# Editing an antibody against a bdelloid U-box protein

The target is a U-box domain-containing protein from Bdelloidea.

Target sequence: MSSVDIQQYLICPLTLQLFNDPVTAEDGHTYERKAITEWITQHDTSPVTKKFLSINRLTPNCAIKDAVETFERQQAQRNIQSDVSIADANANG

Starting antibody Fv, numbered sequentially along each chain: VH: QVQLQQSGPRLVRPSQTLSLTCAISGDSITNFLDLWSWIRQSPSRGLEWLGRTYYLSRWINDYAVSVKSRITVNPDTSRNQFTLQLNSVTPEDTALYYCAREEKVPLSTPSLYFDYWGQGTLVTVSS VL: QSALTQPASVSGSPGQSITISCTGTSSAVGSYNSVNWYQQHPDKAPKVLLYEVSKRPSGVSSRFSGSKSGNTASLTISGLQAEDQADYHCSSVTYYARPVFGGGTKLTVL

This is the structural model for those sequences.
Amino acid sequence: MSSVDIQQYLICPLTLQLFNDPVTAEDGHTYERKAITEWITQHDTSPVTKKFLSINRLTPNCAIKDAVETFERQQAQRNIQSDVSIADANANG
Amino acid sequence: QVQLQQSGPRLVRPSQTLSLTCAISGDSITNFLDLWSWIRQSPSRGLEWLGRTYYLSRWINDYAVSVKSRITVNPDTSRNQFTLQLNSVTPEDTALYYCAREEKVPLSTPSLYFDYWGQGTLVTVSS
Amino acid sequence: QSALTQPASVSGSPGQSITISCTGTSSAVGSYNSVNWYQQHPDKAPKVLLYEVSKRPSGVSSRFSGSKSGNTASLTISGLQAEDQADYHCSSVTYYARPVFGGGTKLTVL
């Protein structure tokens, strides 16, 4: 599994940002707590599977939280060691 | 070079379904954190994001509240394309429709932008 | 009623610098570097000029620069040229990573 494949599990599908407070819902998917809580109050259904979700069934995902913290430490260490301006990473064709 | 080529009917009658296709070349529809969106533009409302589909370990759809009850955006990995279906159209849905790719920088900010756009399709909804 | 407010029009003469503002909420503008800018010539699709407030994609002239202060982002065009006459749109994202656009600004080069 490539590093890109692993990184995709560290990103909330609602916020498209690294998890801060990851919780697993009844649909088996992990979301940022604030995002999925607000989503459920507005929609009642999973943003991924469309099945009904309950706010009462959100379980903290400590493994993903730890993985994000480890990832952020590694990125901070790399940025300190390699502080060189690289050509603009945004390709515009 | 990434290119987005749109196709579909330019005239739709009220109450029917507006259907457009966006074919992707130079990129894969499943590419990491590339999101595939539909946007429309009218003189009265300007640019209006309608919805997206993207692959993040699984297919995810996200739709603007204003059209959520009527919109579907579907990926087709075998043809490397995605479609817009907007049901029950009215003359207020008359607009210039664009498909576009969103680029997301995932790590630190809620930042994304539309780096490639289709050529646009003017869809008129009238009897 | 747009989540991002832009002036309807601005004008300038060749060689001048002009600035187009984009004002929103703290979540859309102030707290994050989320604002993007697009240029749109008549009958053409928008083209990204700046992303993350001030970053330029490859191929975009350094005459285009961006900044923000408080809840207002700004696009500055220096050394104004006739070809800069176009519509300019700012955009940002909401909490669910959903794009929002400003109302657009028509730039006239006199």

Every structure and outcome here comes from computation, and none from an experiment.

## Heavy CDR-H3 and CDR-H2

What's the verdict on methionine in place of heavy Tyr113? Unfavorable: predicted binding is weaker. This CDR-H3 tyrosine has no steady contact with the target, yet the variant cannot be placed with confidence. The ring may support its own loop, but the contacts offer no explanation. The starting antibody remains the template, the best design so far, on which the next edit is made.

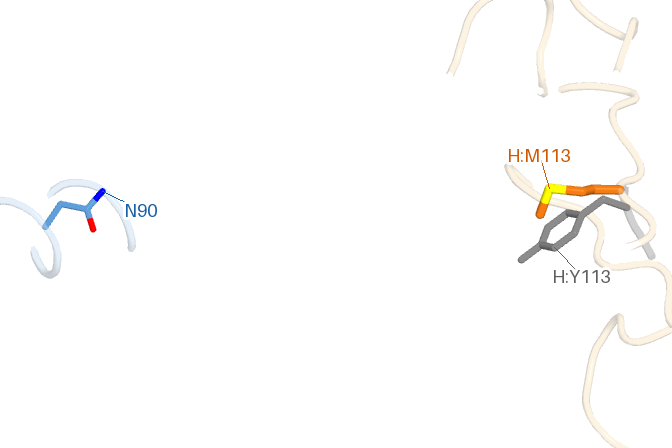
Methionine in place of heavy Tyr113, with target Asn90; close-ups show the old side chain in gray, the new in orange and target residues in blue. Only one of the repeated predictions is pictured each time, with dashes for its possible hydrogen bonds; the text goes by what most predictions agree on, which may be fewer bonds.

Does tyrosine in place of heavy Arg58 bring stronger binding than the template's? Yes, stronger binding is predicted, and this variant becomes the template. The CDR-H2 arginine lies against target His29 and Val48 and hydrogen-bonds to the histidine. Tyrosine keeps both neighbors without that bond. Elsewhere, heavy Leu107 gains target Gln7, while heavy Leu56 and Ser57 release target Gln8 and light Tyr96 loses its bond to target Trp39. A ring may suit this patch well enough to outweigh the lost bonds.

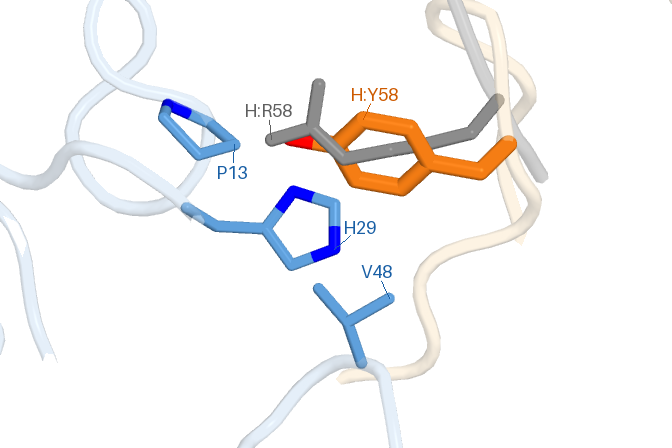
Tyrosine in place of heavy Arg58, with target Pro13, His29 and Val48.

Is binding lost with tryptophan in place of heavy Leu35, valine in place of heavy Lys104 and tyrosine in place of heavy Leu107? Yes, modelled binding declines sharply. In the template, the first two positions rest on target Leu16, while the third meets target Gln7, Ile11 and Leu18. The variant has no reliable pose. Larger rings might crowd this surface, but no single edit can be blamed.

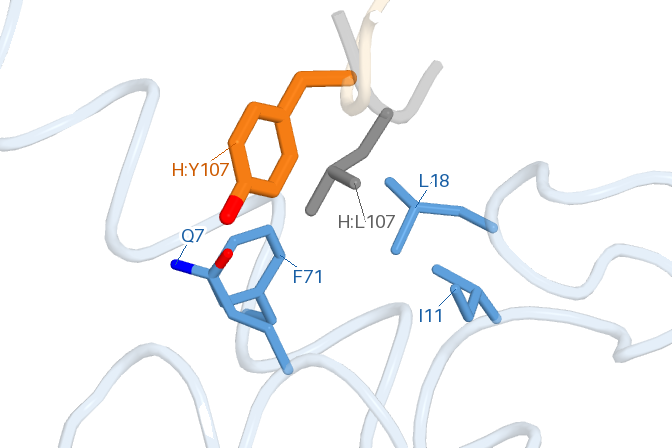
Tyrosine in place of heavy Leu107, laid onto the template's pose, with target Gln7, Ile11, Leu18 and Phe71.

Would you keep or drop serine in place of heavy Tyr58? Drop it; predicted binding suffers badly. Tyrosine covers target His29 and Val48, and with serine no convincing complex emerges. Arginine and tyrosine both reach that patch, so serine is probably too short.

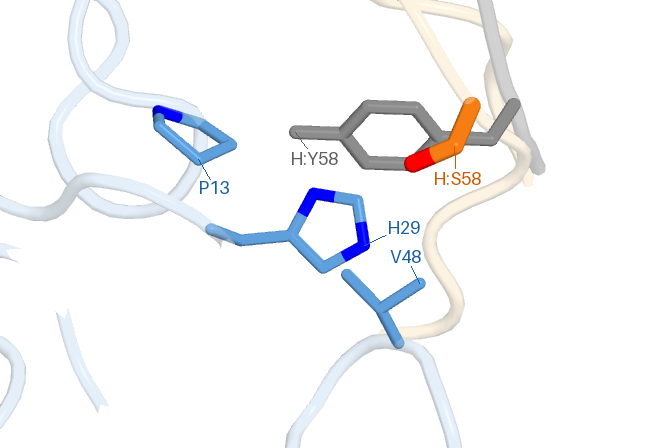
Serine in place of heavy Tyr58, with target Pro13, His29 and Val48.

## The heavy and light CDR3 loops

Can you tell whether aspartate in place of heavy Leu107 compromises binding? It leaves predicted binding about the same, and the template stays. Leucine's packing against target Gln7, Ile11 and Leu18 disappears, but the backbone-to-backbone hydrogen bond with target Leu18 survives, and heavy Pro106 now meets target Ile11. That bond and the neighbor's help may make up for the missing leucine.

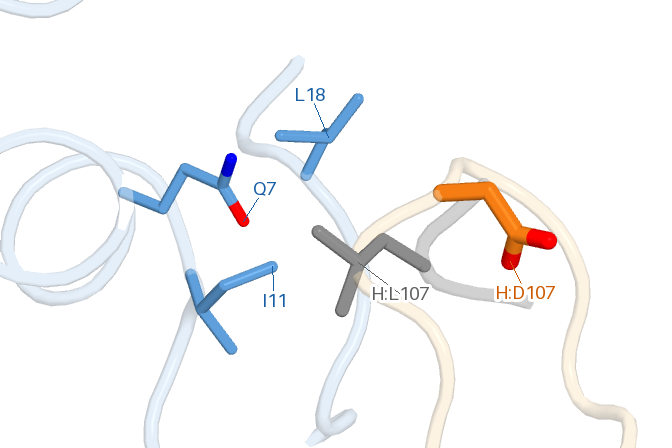
Aspartate in place of heavy Leu107, with target Gln7, Ile11 and Leu18.

What's the verdict on glutamate in place of light Tyr96? Indifferent: no real change is predicted, so the edit is left behind. The CDR-L3 tyrosine leans on target Ala35 and Glu38 and hydrogen-bonds to the latter, whereas glutamate only grazes target Leu14 and Glu38. The ring's contacts apparently add little in this template.

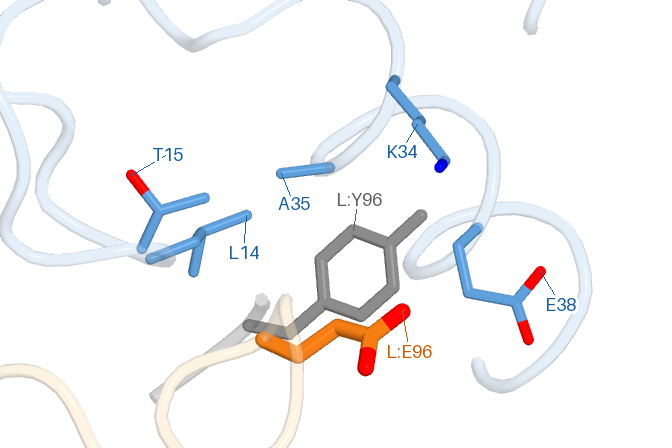
Glutamate in place of light Tyr96, with target Leu14, Ala35 and Glu38.

Does isoleucine in place of heavy Leu107 improve on the template? No, computed binding weakens. The antibody shifts, and isoleucine merely brushes target Gln17 and Leu18, without leucine's packing or backbone bond. Branching next to the backbone may disturb a loop shape that both leucine and aspartate allow. A similar side chain is not always the gentler edit.

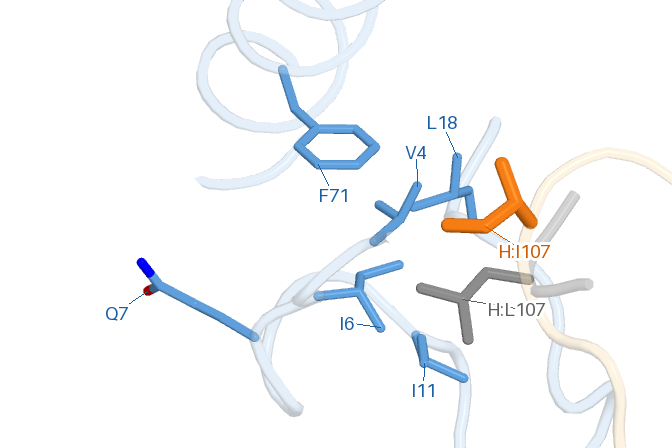
Isoleucine in place of heavy Leu107, with target Gln7, Ile11, Leu18 and Phe71.

## Heavy CDR-H1 and CDR-H2

Is binding lost with leucine in place of both heavy Phe32 and heavy Tyr58, plus isoleucine in place of heavy Ser108? Yes, predicted binding declines. The phenylalanine sits against target Val4 and Gln8 and the tyrosine against target His29 and Val48, while the serine has no steady partner. The variant's pose is uncertain. Losing the rings is a plausible cause, though the edits cannot be separated here.

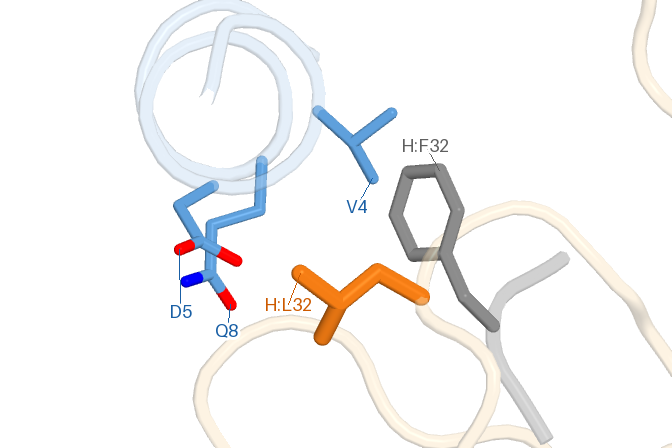
Leucine in place of heavy Phe32, with target Val4, Asp5 and Gln8.

Would you keep or drop histidine in place of heavy Phe32? Drop it; binding is expected to suffer. Phenylalanine lies along a target helix at Val4 and Gln8, whereas the histidine variant finds no dependable placement. This lone edit suggests that a smaller, more polar ring cannot replace that hydrophobic face.

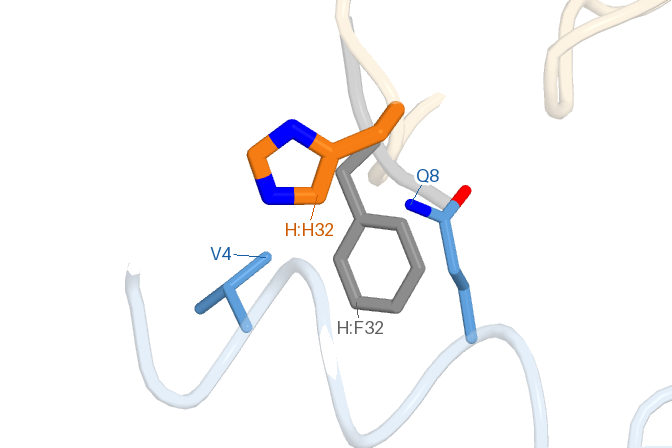
Histidine in place of heavy Phe32, laid onto the template's pose, with target Val4 and Gln8.

Can you tell whether tyrosine in place of heavy Ile60 compromises binding? It strengthens predicted binding, and the variant becomes the template. Isoleucine reaches only target Pro13; tyrosine keeps that contact and adds target Val48. The longer aromatic side chain seems to extend the surface that heavy Tyr58 already covers.

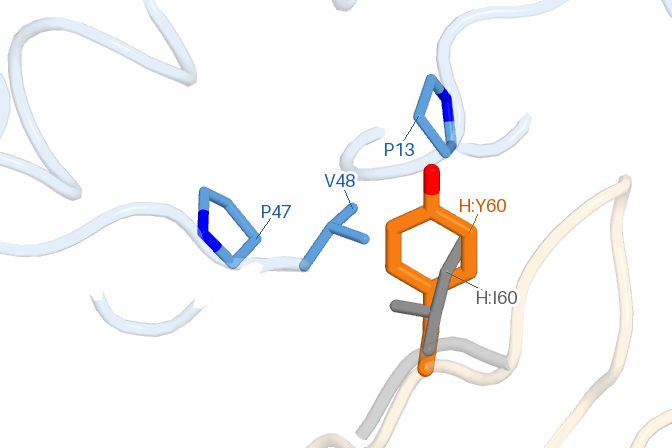
Tyrosine in place of heavy Ile60, with target Pro13, Pro47 and Val48.

## Light CDR-L3 and the surrounding loops

What's the verdict on histidine in place of light Tyr95? Unfavorable: modelled binding is weaker. Tyrosine rests against target Lys34, while histidine, in a shifted pose, touches and hydrogen-bonds to target Gln7. The new bond apparently fails to pay for the rearrangement.

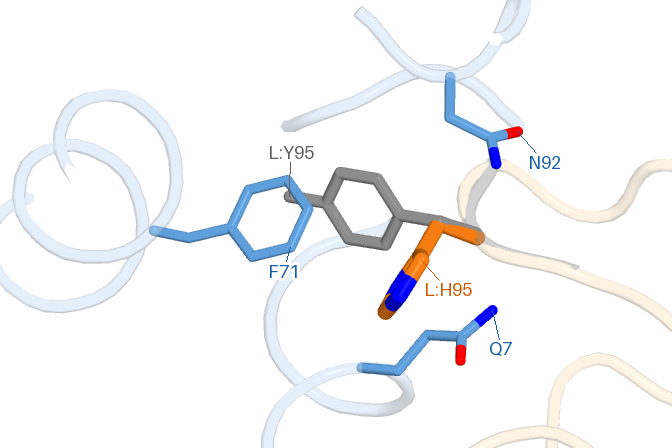
Histidine in place of light Tyr95, with the template laid onto the new pose beside target Gln7, Phe71 and Asn92.

Do lysine in place of heavy Tyr60, valine in place of heavy Ser108 and alanine in place of heavy Thr109 bring stronger binding? No, predicted binding weakens. Lysine skims target Pro13 and misses Val48, while the other two positions make only glancing contacts around target Gln17, before and after. Heavy Tyr54 and Leu56 also lose target Pro13, and heavy Leu35 loses target Leu16, though contacts form with target Gln8 and Leu14. A looser hold on this target loop may be the cause, but no edit is isolated.

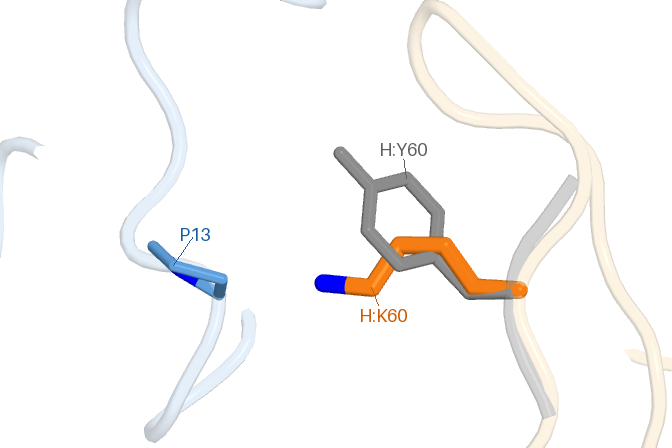
Lysine in place of heavy Tyr60, with the template laid onto the new pose beside target Pro13.

Is binding lost with serine in place of heavy Pro106, aspartate in place of light Ala28 and histidine in place of light Tyr95? No, a gain is predicted, and all three edits enter the template. Serine brushes target Leu16, where proline had no steady contact, and light position 28 still has no partner. Histidine trades packing on target Lys34 for a hydrogen bond from its backbone to target Gln17, and heavy Lys104 bonds to the backbone of target Leu16. The histidine is unfavorable alone, so its companions seem to offset or alter its effect.

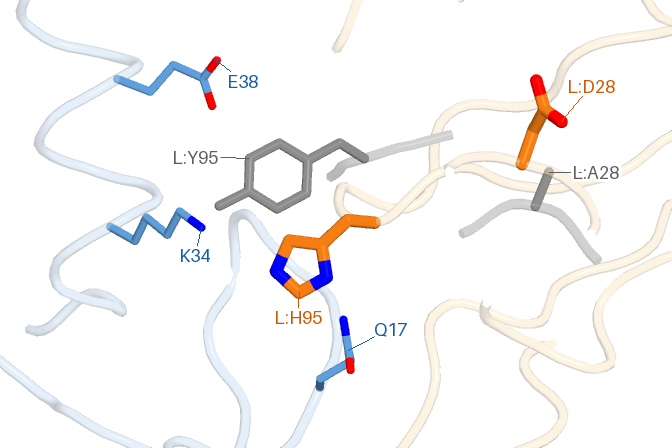
Histidine in place of light Tyr95 and aspartate in place of light Ala28, with target Gln17, Lys34 and Glu38.

Would you keep or drop leucine in place of heavy Ile29, lysine in place of heavy Glu103 and aspartate in place of light Asn33? Either way; computed binding hardly shifts, and the template stays. None of these positions steadily touches the target before or after, which may be why even a charge reversal is tolerated.

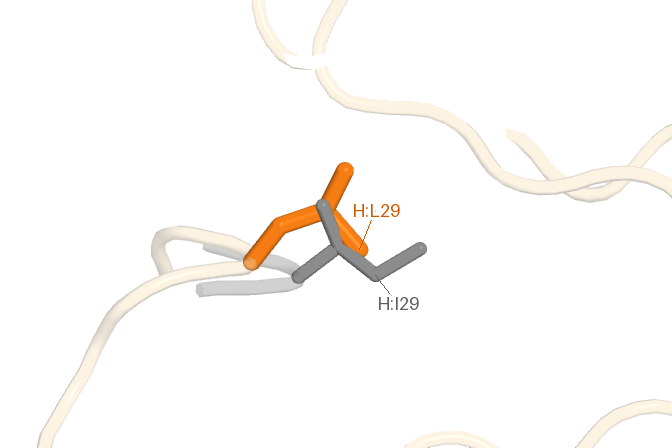
Leucine in place of heavy Ile29, with no target residue near enough to draw.

Can you tell whether glycine in place of light Thr94 compromises binding? It strengthens modelled binding and joins the template. Neither residue engages the target directly. However, light His95 now hydrogen-bonds to target Glu38 as light Tyr96 leaves it, heavy Tyr60 bonds to target His29, and heavy Ser57 meets target Tyr9. Glycine's backbone freedom may let the loops settle more closely.

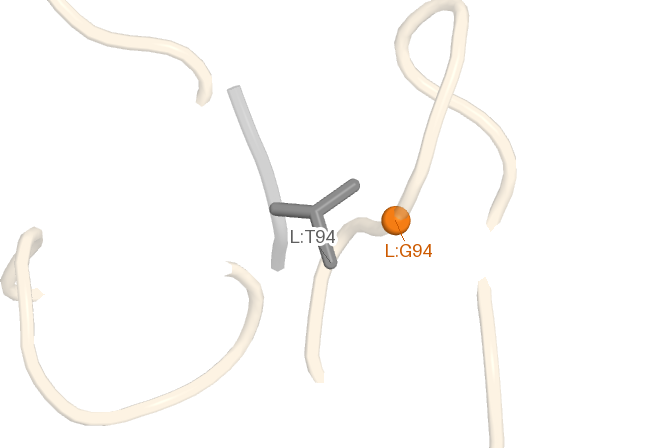
Glycine in place of light Thr94, with no target residue near enough to draw.

What's the verdict on phenylalanine in place of heavy Tyr55, arginine in place of heavy Leu107 and aspartate in place of heavy Ser108? Unfavorable: predicted binding is far weaker. Phenylalanine loses a faint contact with target Gln8, and aspartate one with target Leu18. Arginine keeps target Ile11 and Leu18, backbone bond included, and exchanges target Phe71 for a hydrogen bond to target Gln7. Despite gains at target Gln8, Pro13 and Gln17, heavy Phe32 and Leu33 come off target Ile11, and heavy Ser57 off target Tyr9. The new charges may unsettle this hydrophobic patch, but the edits are not tested apart.

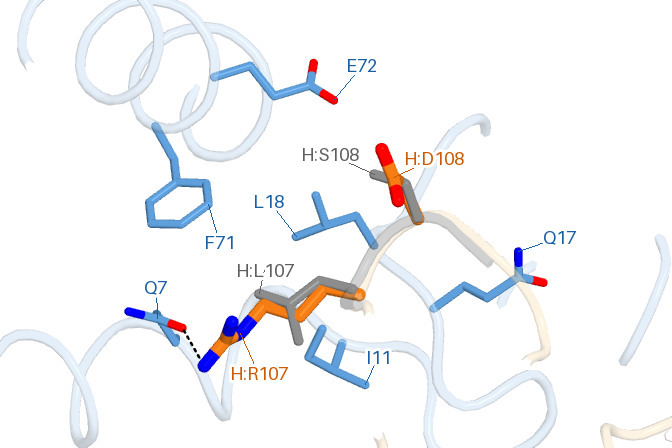
Arginine in place of heavy Leu107 and aspartate in place of heavy Ser108, with target Gln7, Ile11, Gln17, Leu18 and Phe71.

## The whole interface

The best design is the variant that introduces light Gly94, predicted to bind far better than the start. It also carries heavy Tyr58, Tyr60 and Ser106, and light Asp28 and His95.

Final sequence: VH: QVQLQQSGPRLVRPSQTLSLTCAISGDSITNFLDLWSWIRQSPSRGLEWLGRTYYLSYWYNDYAVSVKSRITVNPDTSRNQFTLQLNSVTPEDTALYYCAREEKVSLSTPSLYFDYWGQGTLVTVSS VL: QSALTQPASVSGSPGQSITISCTGTSSDVGSYNSVNWYQQHPDKAPKVLLYEVSKRPSGVSSRFSGSKSGNTASLTISGLQAEDQADYHCSSVGHYARPVFGGGTKLTVL

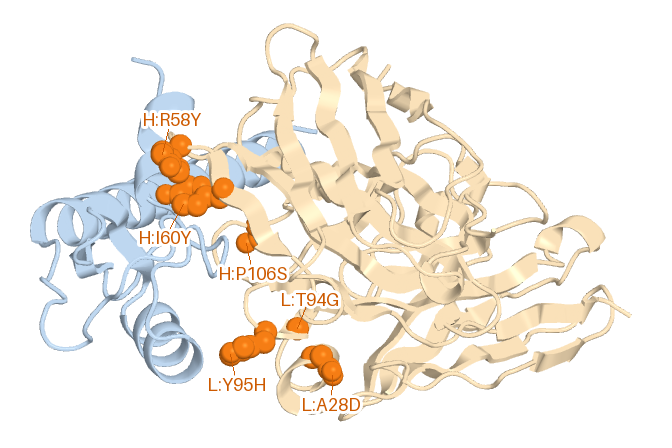
The final complex, with the target in pale blue, the antibody in pale orange and side chains that differ from the start as orange spheres.

So what does this target want? The predictions favor tyrosines at heavy positions 58 and 60, covering target Pro13, His29 and Val48, and a hydrophobic ring at heavy 32 against the target helix bearing Val4 and Gln8. In the favored pose, heavy Leu35, Tyr54 and Lys104 and light Ala97 surround target Leu16. Heavy 107 bonds backbone to backbone with target Leu18, which leucine or aspartate can do, although that bond alone guarantees nothing. In the light chain, glycine is favored at 94, and histidine at 95 appears in an improved design only with its companion edits.

The predictions argue against a tiny side chain at heavy 58, a polar ring at heavy 32, branching beside the backbone at heavy 107, and methionine at heavy 113, where tyrosine seems to matter without steadily touching the target.